Engineer: The target is Veg protein from Clostridium: MELNKTIATIKKDIQNHLGEKVTLKANGGRKKILVNDGVIESVHPSIFVVRLENDTQRTVTYSYSDVLTKTVLLYYPV
The starting antibody Fv, numbered sequentially along each chain: VH: QVQLQESGPGLVKPSETLSLTCAVSGYSISSPIFWGWIRQPPGKGLEWIGSIYYNGITKYNPSLKSRVTISVDTSKNQFSLKLSSVTAADTAVYYCAGIEIVYLSVENWGQGTLVTVSS VL: QSVLTQPPSVSAAPGQKVTISCSGSSSNIGRYSVSWYQQLPGTAPKRLIYDNNKRSSGIPDRFSGSKSGTSATLGITGLQTGDEADYYCGTSDSGARLVFGGGTKLEIK

Computed backbone of the complex, before any changes:
Amino acid sequence: MELNKTIATIKKDIQNHLGEKVTLKANGGRKKILVNDGVIESVHPSIFVVRLENDTQRTVTYSYSDVLTKTVLLYYPV
Amino acid sequence: QVQLQESGPGLVKPSETLSLTCAVSGYSISSPIFWGWIRQPPGKGLEWIGSIYYNGITKYNPSLKSRVTISVDTSKNQFSLKLSSVTAADTAVYYCAGIEIVYLSVENWGQGTLVTVSS
Amino acid sequence: QSVLTQPPSVSAAPGQKVTISCSGSSSNIGRYSVSWYQQLPGTAPKRLIYDNNKRSSGIPDRFSGSKSGTSATLGITGLQTGDEADYYCGTSDSGARLVFGGGTKLEIK
Repeated sequence: MELNKTIATIKKDIQNHLGEKVTLKANGGRKKILVNDGVIESVHPSIFVVRLENDTQRTVTYSYSDVLTKTVLLYYPV
Repeated sequence: QVQLQESGPGLVKPSETLSLTCAVSGYSISSPIFWGWIRQPPGKGLEWIGSIYYNGITKYNPSLKSRVTISVDTSKNQFSLKLSSVTAADTAVYYCAGIEIVYLSVENWGQGTLVTVSS
Repeated sequence: QSVLTQPPSVSAAPGQKVTISCSGSSSNIGRYSVSWYQQLPGTAPKRLIYDNNKRSSGIPDRFSGSKSGTSATLGITGLQTGDEADYYCGTSDSGARLVFGGGTKLEIK
């Protein structure tokens, strides 16, 4: 049985990892995979913000839809 | 200039609840950092008690988790510690702390307040 | 869960150098950044080093940090009598939890 993920479920999961390390893998276009390590800094109604570990003056922002469509993949350290 | 200042009773009776407040100035309590409590028994080392993130998510030291509550009052720009069922082992200097999220290091420390648990 | 081990004390003469070790495990130092704190007598701790080897603002470059495997080291050169203090290492073990070493007393003789 396939379980349908919802935006609410994805937001809840990300919210449970606020302040925690995450690896983001996203399609950067032209067959590039963008890999960023950072910390989930904040959540908002439709987006979340990750503070970059290698450049703490910078953040990257993705929508929960980006996670739903697998445009960005989240990996949490074990 | 971020400043953290602890306040609360310096003497608590055994079995009662230790209650402290940290006033934050020069910085918003709603900022995306962890606000924490760290204690130091006299002559001993540092022990992290717990932290709270701006959205109310708490992290607690497993050895204390059943007795600890940390909360935020955004209207007063303050956060607090309650430690229940105290014993003499809870006698310590209590520090409030600002913990940055990328490296989980304590960037800001309060001056500390001694809490003695005694009859 | 994990215990960070530091020597209880170290000593050296003014002008000399000293290192303070911090030994942990793969679940803490091996995975997370190390920070170092100085606690002068009668005062609150102050962060010296974060992210293994980065100095906090205003900390002179005679303070240095490094990490290898599951161990970290604080180095202090050009020792001054004002460096006499307790020194703590710190890191995370998981889920944004903080752990500290037992502390090292530096005596300047």

Analyst: Every structure and binding effect here, however plausible, is computed rather than measured.

Engineer: Give me a call on H:isoleucine 101 to phenylalanine with H:tyrosine 103 to arginine: keep, cut, or indifferent?

Analyst: Cut; predicted binding worsens sharply. In heavy CDR3, H:Ile101 rests against target Val39 and Glu41, while H:Tyr103 touches Thr56 and hydrogen-bonds to Glu53's backbone. The variant cannot be placed reliably, so its contacts are unknown.

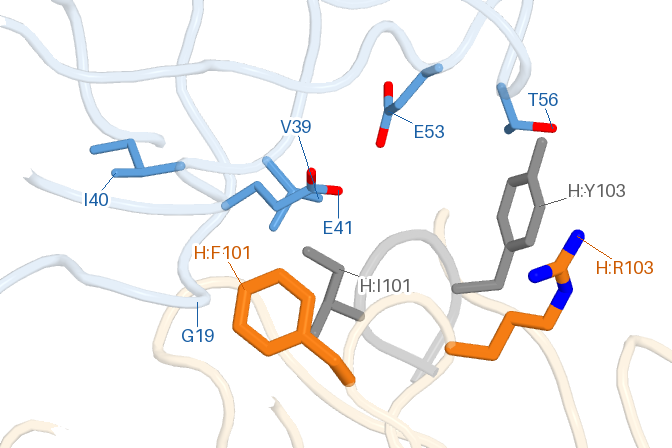
H:Ile101 to Phe and H:Tyr103 to Arg (old gray, new orange), with target Val39, Glu41, Glu53 and Thr56 in blue. The close-ups each come from a single predicted structure, whose polar contacts are dashed; the description keeps to bonds found in a majority of the models.

Engineer: Does H:isoleucine 101 to glycine with H:tyrosine 103 to leucine gain affinity?

Analyst: No, predicted affinity falls steeply, again without a dependable pose. Glycine removes the side chain covering target Val39 and Glu41, and leucine lacks tyrosine's hydroxyl; either could matter.

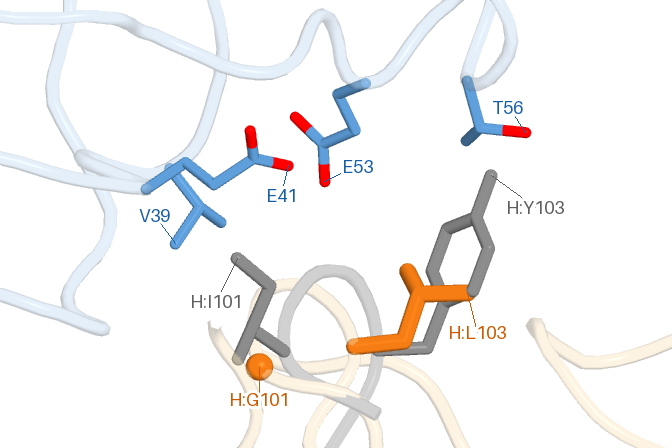
H:Ile101 to Gly and H:Tyr103 to Leu, overlaid on the earlier pose, with target Val39, Glu41, Glu53 and Thr56.

Engineer: Is H:proline 32 to arginine with H:lysine 59 to proline better, worse, or the same as the incumbent?

Analyst: Much worse, by prediction. H:Pro32 in CDR1 contacts target Glu41, and H:Lys59 in CDR2 forms a salt bridge with Glu20. Proline cannot make that bridge and may distort the backbone, though no credible pose shows this.

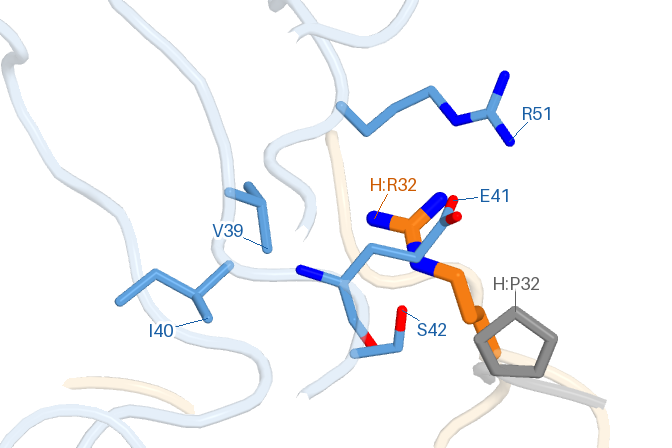
H:Pro32 to Arg, overlaid on the earlier pose, with target Glu41 and Ser42.

Engineer: Will the target be bound less tightly after H:proline 32 to asparagine and H:isoleucine 33 to tyrosine?

Analyst: No, more tightly in the prediction, making this the incumbent. H:Asn32 hydrogen-bonds to target Glu41's backbone, which proline cannot do, and L:Arg31 gains contact with Lys21. Neither residue at H:33 touches the target consistently, but an indirect contribution remains possible.

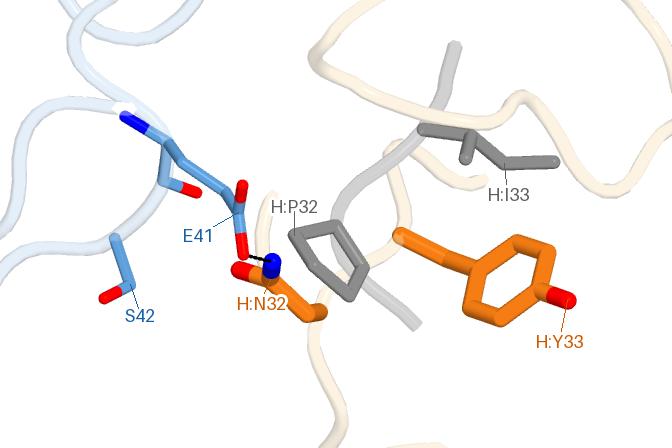
H:Pro32 to Asn and H:Ile33 to Tyr, with target Glu41 and Ser42.

Engineer: Does H:tyrosine 53 to asparagine with H:asparagine 55 to arginine leave binding unchanged?

Analyst: No, predicted binding drops sharply, and placement becomes uncertain. In CDR2, H:Tyr53 covers target Leu18 and Val43, while H:Asn55 only grazes Gln15 and Val43. A small polar residue at H:53 probably serves that hydrophobic patch poorly.

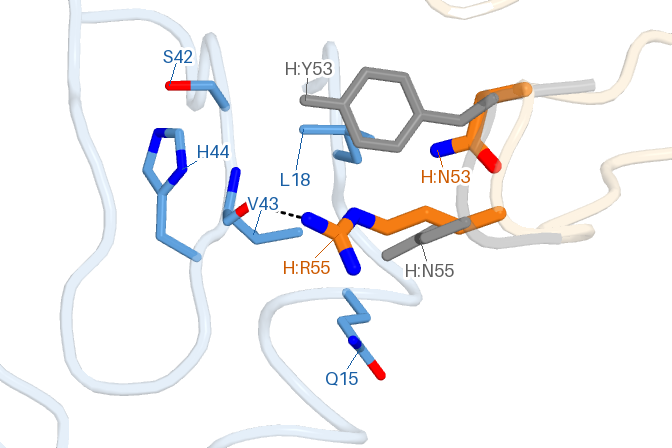
H:Tyr53 to Asn and H:Asn55 to Arg, with target Gln15, Leu18 and Val43.

Engineer: Your call on H:isoleucine 101 to phenylalanine alone?

Analyst: Cut; modelled binding is far weaker, with no trustworthy pose. The incumbent's H:Ile101 fits against target Leu18 and Glu41. Phenylalanine is also hydrophobic, so its size or shape is the likely problem.

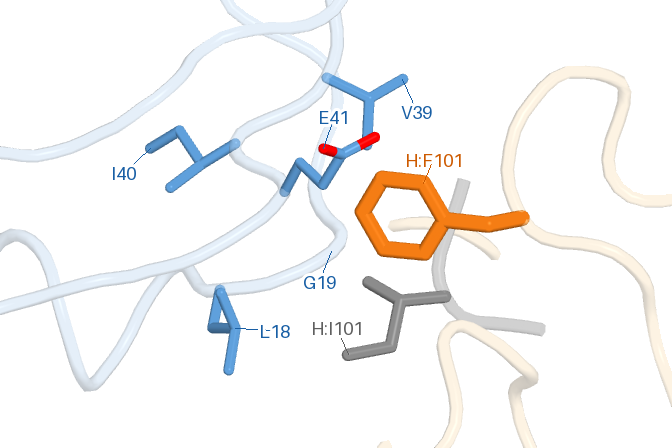
H:Ile101 to Phe, with target Leu18, Val39 and Glu41.

Engineer: Is H:glutamate 100 to leucine a gain-of-affinity substitution?

Analyst: Yes, predicted affinity improves, and it joins the incumbent. Neither side chain steadily touches the target, so removing the charge may act by resettling CDR3. H:Tyr53 and H:Tyr54 gain hydrogen bonds to target Val43's backbone, and H:Asn55 to Gln15. H:Phe34 leaves Gly19, and H:Lys59 loses its Leu18 bond and Glu20 salt bridge.

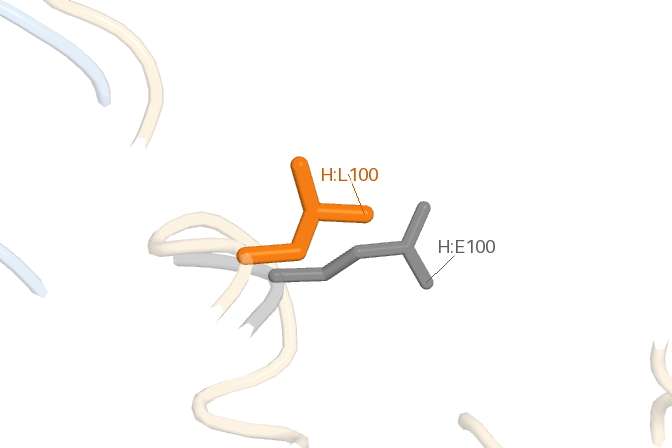
H:Glu100 to Leu, with no target residue close enough to draw.

Engineer: How does H:tyrosine 53 to phenylalanine with L:arginine 31 to serine compare?

Analyst: Far worse in the model, so it is dropped. H:Phe53 still covers target Leu18 and Val43 but has no hydroxyl to bond with Val43's backbone. In light CDR1, L:Ser31 keeps the backbone bond to Lys21 but loses arginine's bonds to the Pro77 and Val78 backbone. Either loss could be responsible.

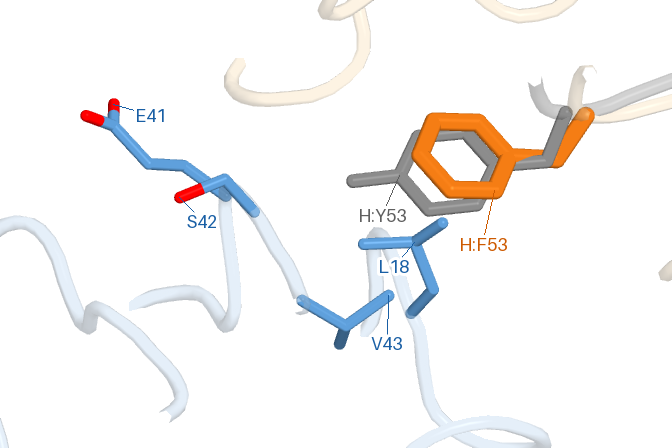
H:Tyr53 to Phe, with target Leu18 and Val43.

Engineer: Is the target held less tightly after H:tyrosine 54 to glycine and L:arginine 31 to lysine?

Analyst: Yes, the prediction is much less tightly. L:Lys31 preserves arginine's bonds, whereas H:Gly54 loses tyrosine's bond to target Val43, and H:Asn55 releases Gln15. That points toward the glycine without isolating it.

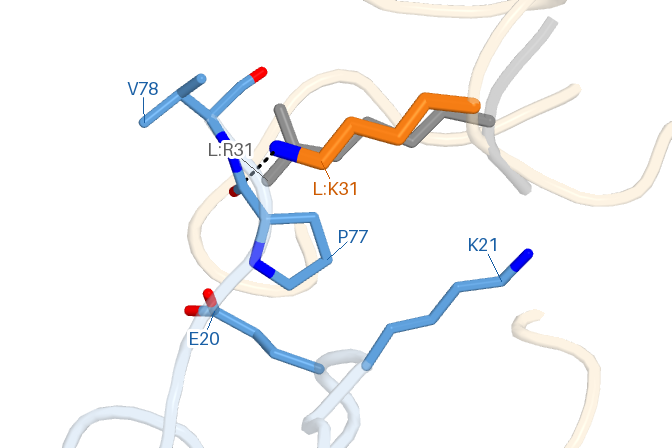
L:Arg31 to Lys, with target Lys21, Pro77 and Val78.

Engineer: Is binding unchanged by H:asparagine 32 to tyrosine with H:tyrosine 103 to tryptophan?

Analyst: No, computed binding falls a long way. The old residues brush the target, H:Asn32 at Glu41 and Ser42, H:Tyr103 at Thr56. The larger rings press more closely on Glu41 and Thr56, so contacts don't explain the loss.

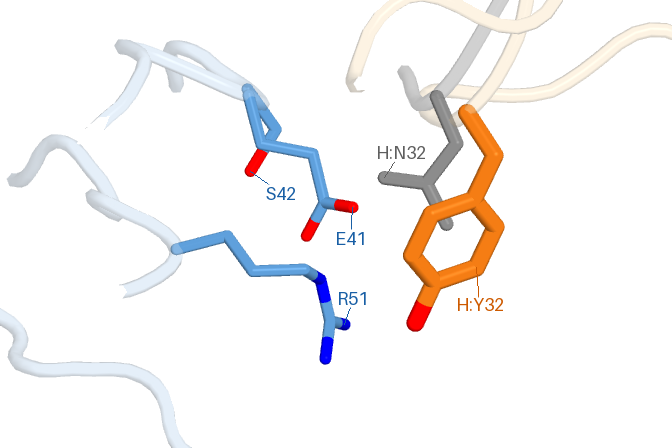
H:Asn32 to Tyr, with target Glu41 and Ser42.

Engineer: Keep or cut L:arginine 31 to aspartate?

Analyst: Cut; predicted binding worsens greatly. The backbone bond to target Lys21 survives, but those to Pro77 and Val78 disappear, as does L:Tyr32's bond to Glu20. A short, negative side chain probably cannot replace a long, positive donor to backbone oxygens.

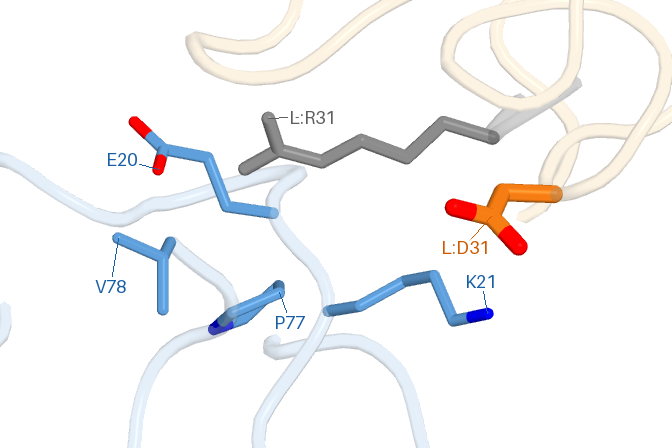
L:Arg31 to Asp, with target Glu20, Lys21, Pro77 and Val78.

Engineer: Does H:phenylalanine 34 to arginine with H:tyrosine 53 to lysine raise affinity?

Analyst: No, expected affinity plunges, and no convincing pose emerges. Both original rings lie on target Leu18, with H:Tyr53 also holding Val43. Charged replacements are probably costly to bury there.

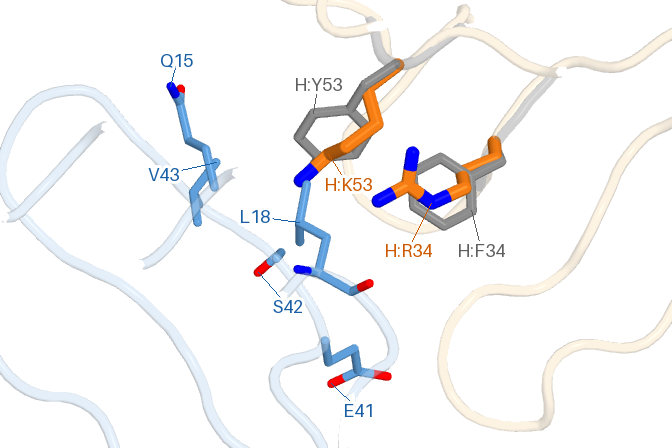
H:Phe34 to Arg and H:Tyr53 to Lys, overlaid on the earlier pose, with target Leu18 and Val43.

Engineer: Better, worse, or the same with H:serine 31 to aspartate and H:isoleucine 101 to leucine?

Analyst: Predicted to be much worse. H:Asp31 loses serine's faint contacts with target Glu41, Ser42 and His44, and H:Leu101 meets Leu18 instead of Glu41. Repulsion from Glu41 or leucine's different branching could be to blame.

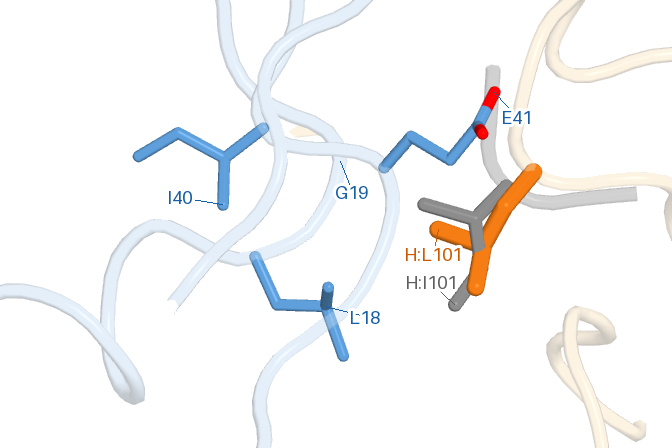
H:Ile101 to Leu, with target Leu18 and Glu41.

Engineer: Will H:valine 102 to leucine with L:aspartate 93 to serine loosen binding?

Analyst: No, modelled binding tightens, giving a new incumbent. H:Leu102 keeps valine's contacts with target Val39 and Arg51, perhaps filling the space better. L:Ser93 in light CDR3 skims Glu20 as aspartate does, but without a like charge. Either may help. H:Asn32 gains packing and a hydrogen bond with Glu41, while H:Tyr54 and H:Asn55 lose their bonds.

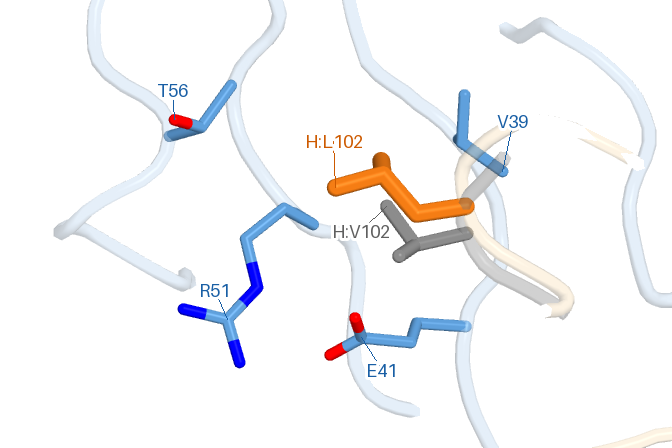
H:Val102 to Leu, with target Val39 and Arg51.

Engineer: Does H:phenylalanine 34 to tyrosine leave binding as it is?

Analyst: No, predicted binding goes down. The ring still meets target Leu18, but the pose shifts and H:Asn32 loses hold of Glu41. The added hydroxyl may not fit.

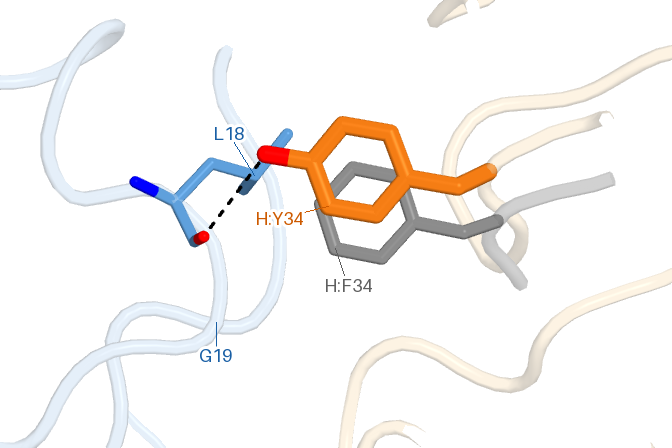
H:Phe34 to Tyr, with target Leu18 and Gly19.

Engineer: What is the call on H:leucine 104 to phenylalanine?

Analyst: Cut; computed binding weakens. H:Leu104 sits on target Gly19, where the ring makes no lasting contact, perhaps being too bulky. H:Phe34 reaches Gly19 instead, but H:Leu102 leaves Val39, and hydrogen bonds to Glu41 and Glu20 go.

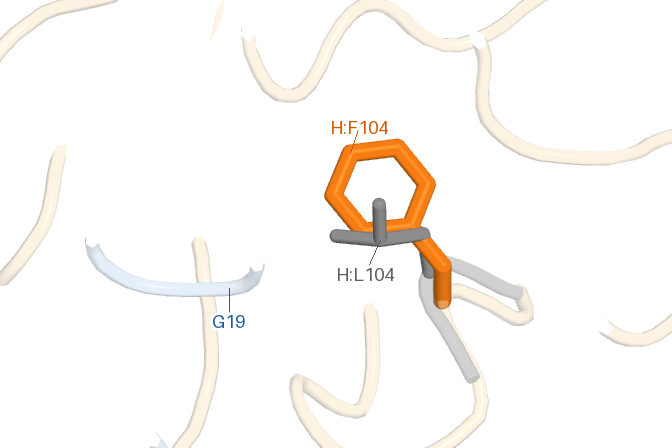
H:Leu104 to Phe, with target Gly19.

Engineer: Does H:asparagine 32 to glycine with H:isoleucine 57 to arginine gain affinity?

Analyst: No, predicted affinity drops markedly. H:Arg57 retains isoleucine's contact with target Gln15 and adds a bond to Asn16, but H:Gly32 gives up Glu41. That loss is the likelier cause, though it is not isolated.

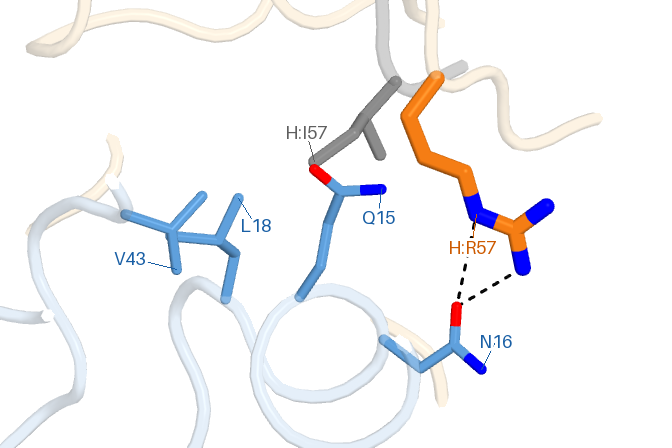
H:Ile57 to Arg, with target Gln15 and Asn16.

Engineer: Which design comes out best?

Analyst: The incumbent carrying H:Asn32, H:Tyr33, H:Leu100, H:Leu102 and L:Ser93, predicted to bind far better than the start, with a confidently modelled interface: VH: QVQLQESGPGLVKPSETLSLTCAVSGYSISSNYFWGWIRQPPGKGLEWIGSIYYNGITKYNPSLKSRVTISVDTSKNQFSLKLSSVTAADTAVYYCAGILILYLSVENWGQGTLVTVSS VL: QSVLTQPPSVSAAPGQKVTISCSGSSSNIGRYSVSWYQQLPGTAPKRLIYDNNKRSSGIPDRFSGSKSGTSATLGITGLQTGDEADYYCGTSSSGARLVFGGGTKLEIK

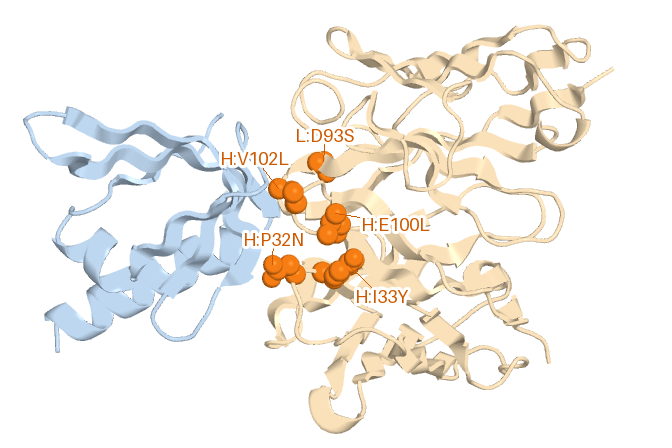
The final complex, target pale blue and binder pale orange, with changed side chains as orange spheres.

Engineer: What does this target want from a binder?

Analyst: The predictions favor close-fitting hydrophobic cover: H:Phe34, H:Tyr53 and H:Ile101 around target Leu18, H:Leu102 on Val39 and Arg51, and H:Leu104 on Gly19. They also favor hydrogen-bond donors: H:Asn32 for Glu41, H:Tyr53's hydroxyl for Val43's backbone, and a long, positive side chain at L:31 for Val78's backbone. Target Glu20 is held by L:Tyr32 and the backbone of L:Gly95 and L:Ala96.

Away from direct contact, they prefer leucine to glutamate at H:100. They disfavor phenylalanine at H:101 or H:104, a hydroxyl on the H:34 ring, aspartate at L:31 and, judging only from paired substitutions, charges against target Leu18 or glycine in place of contacting side chains.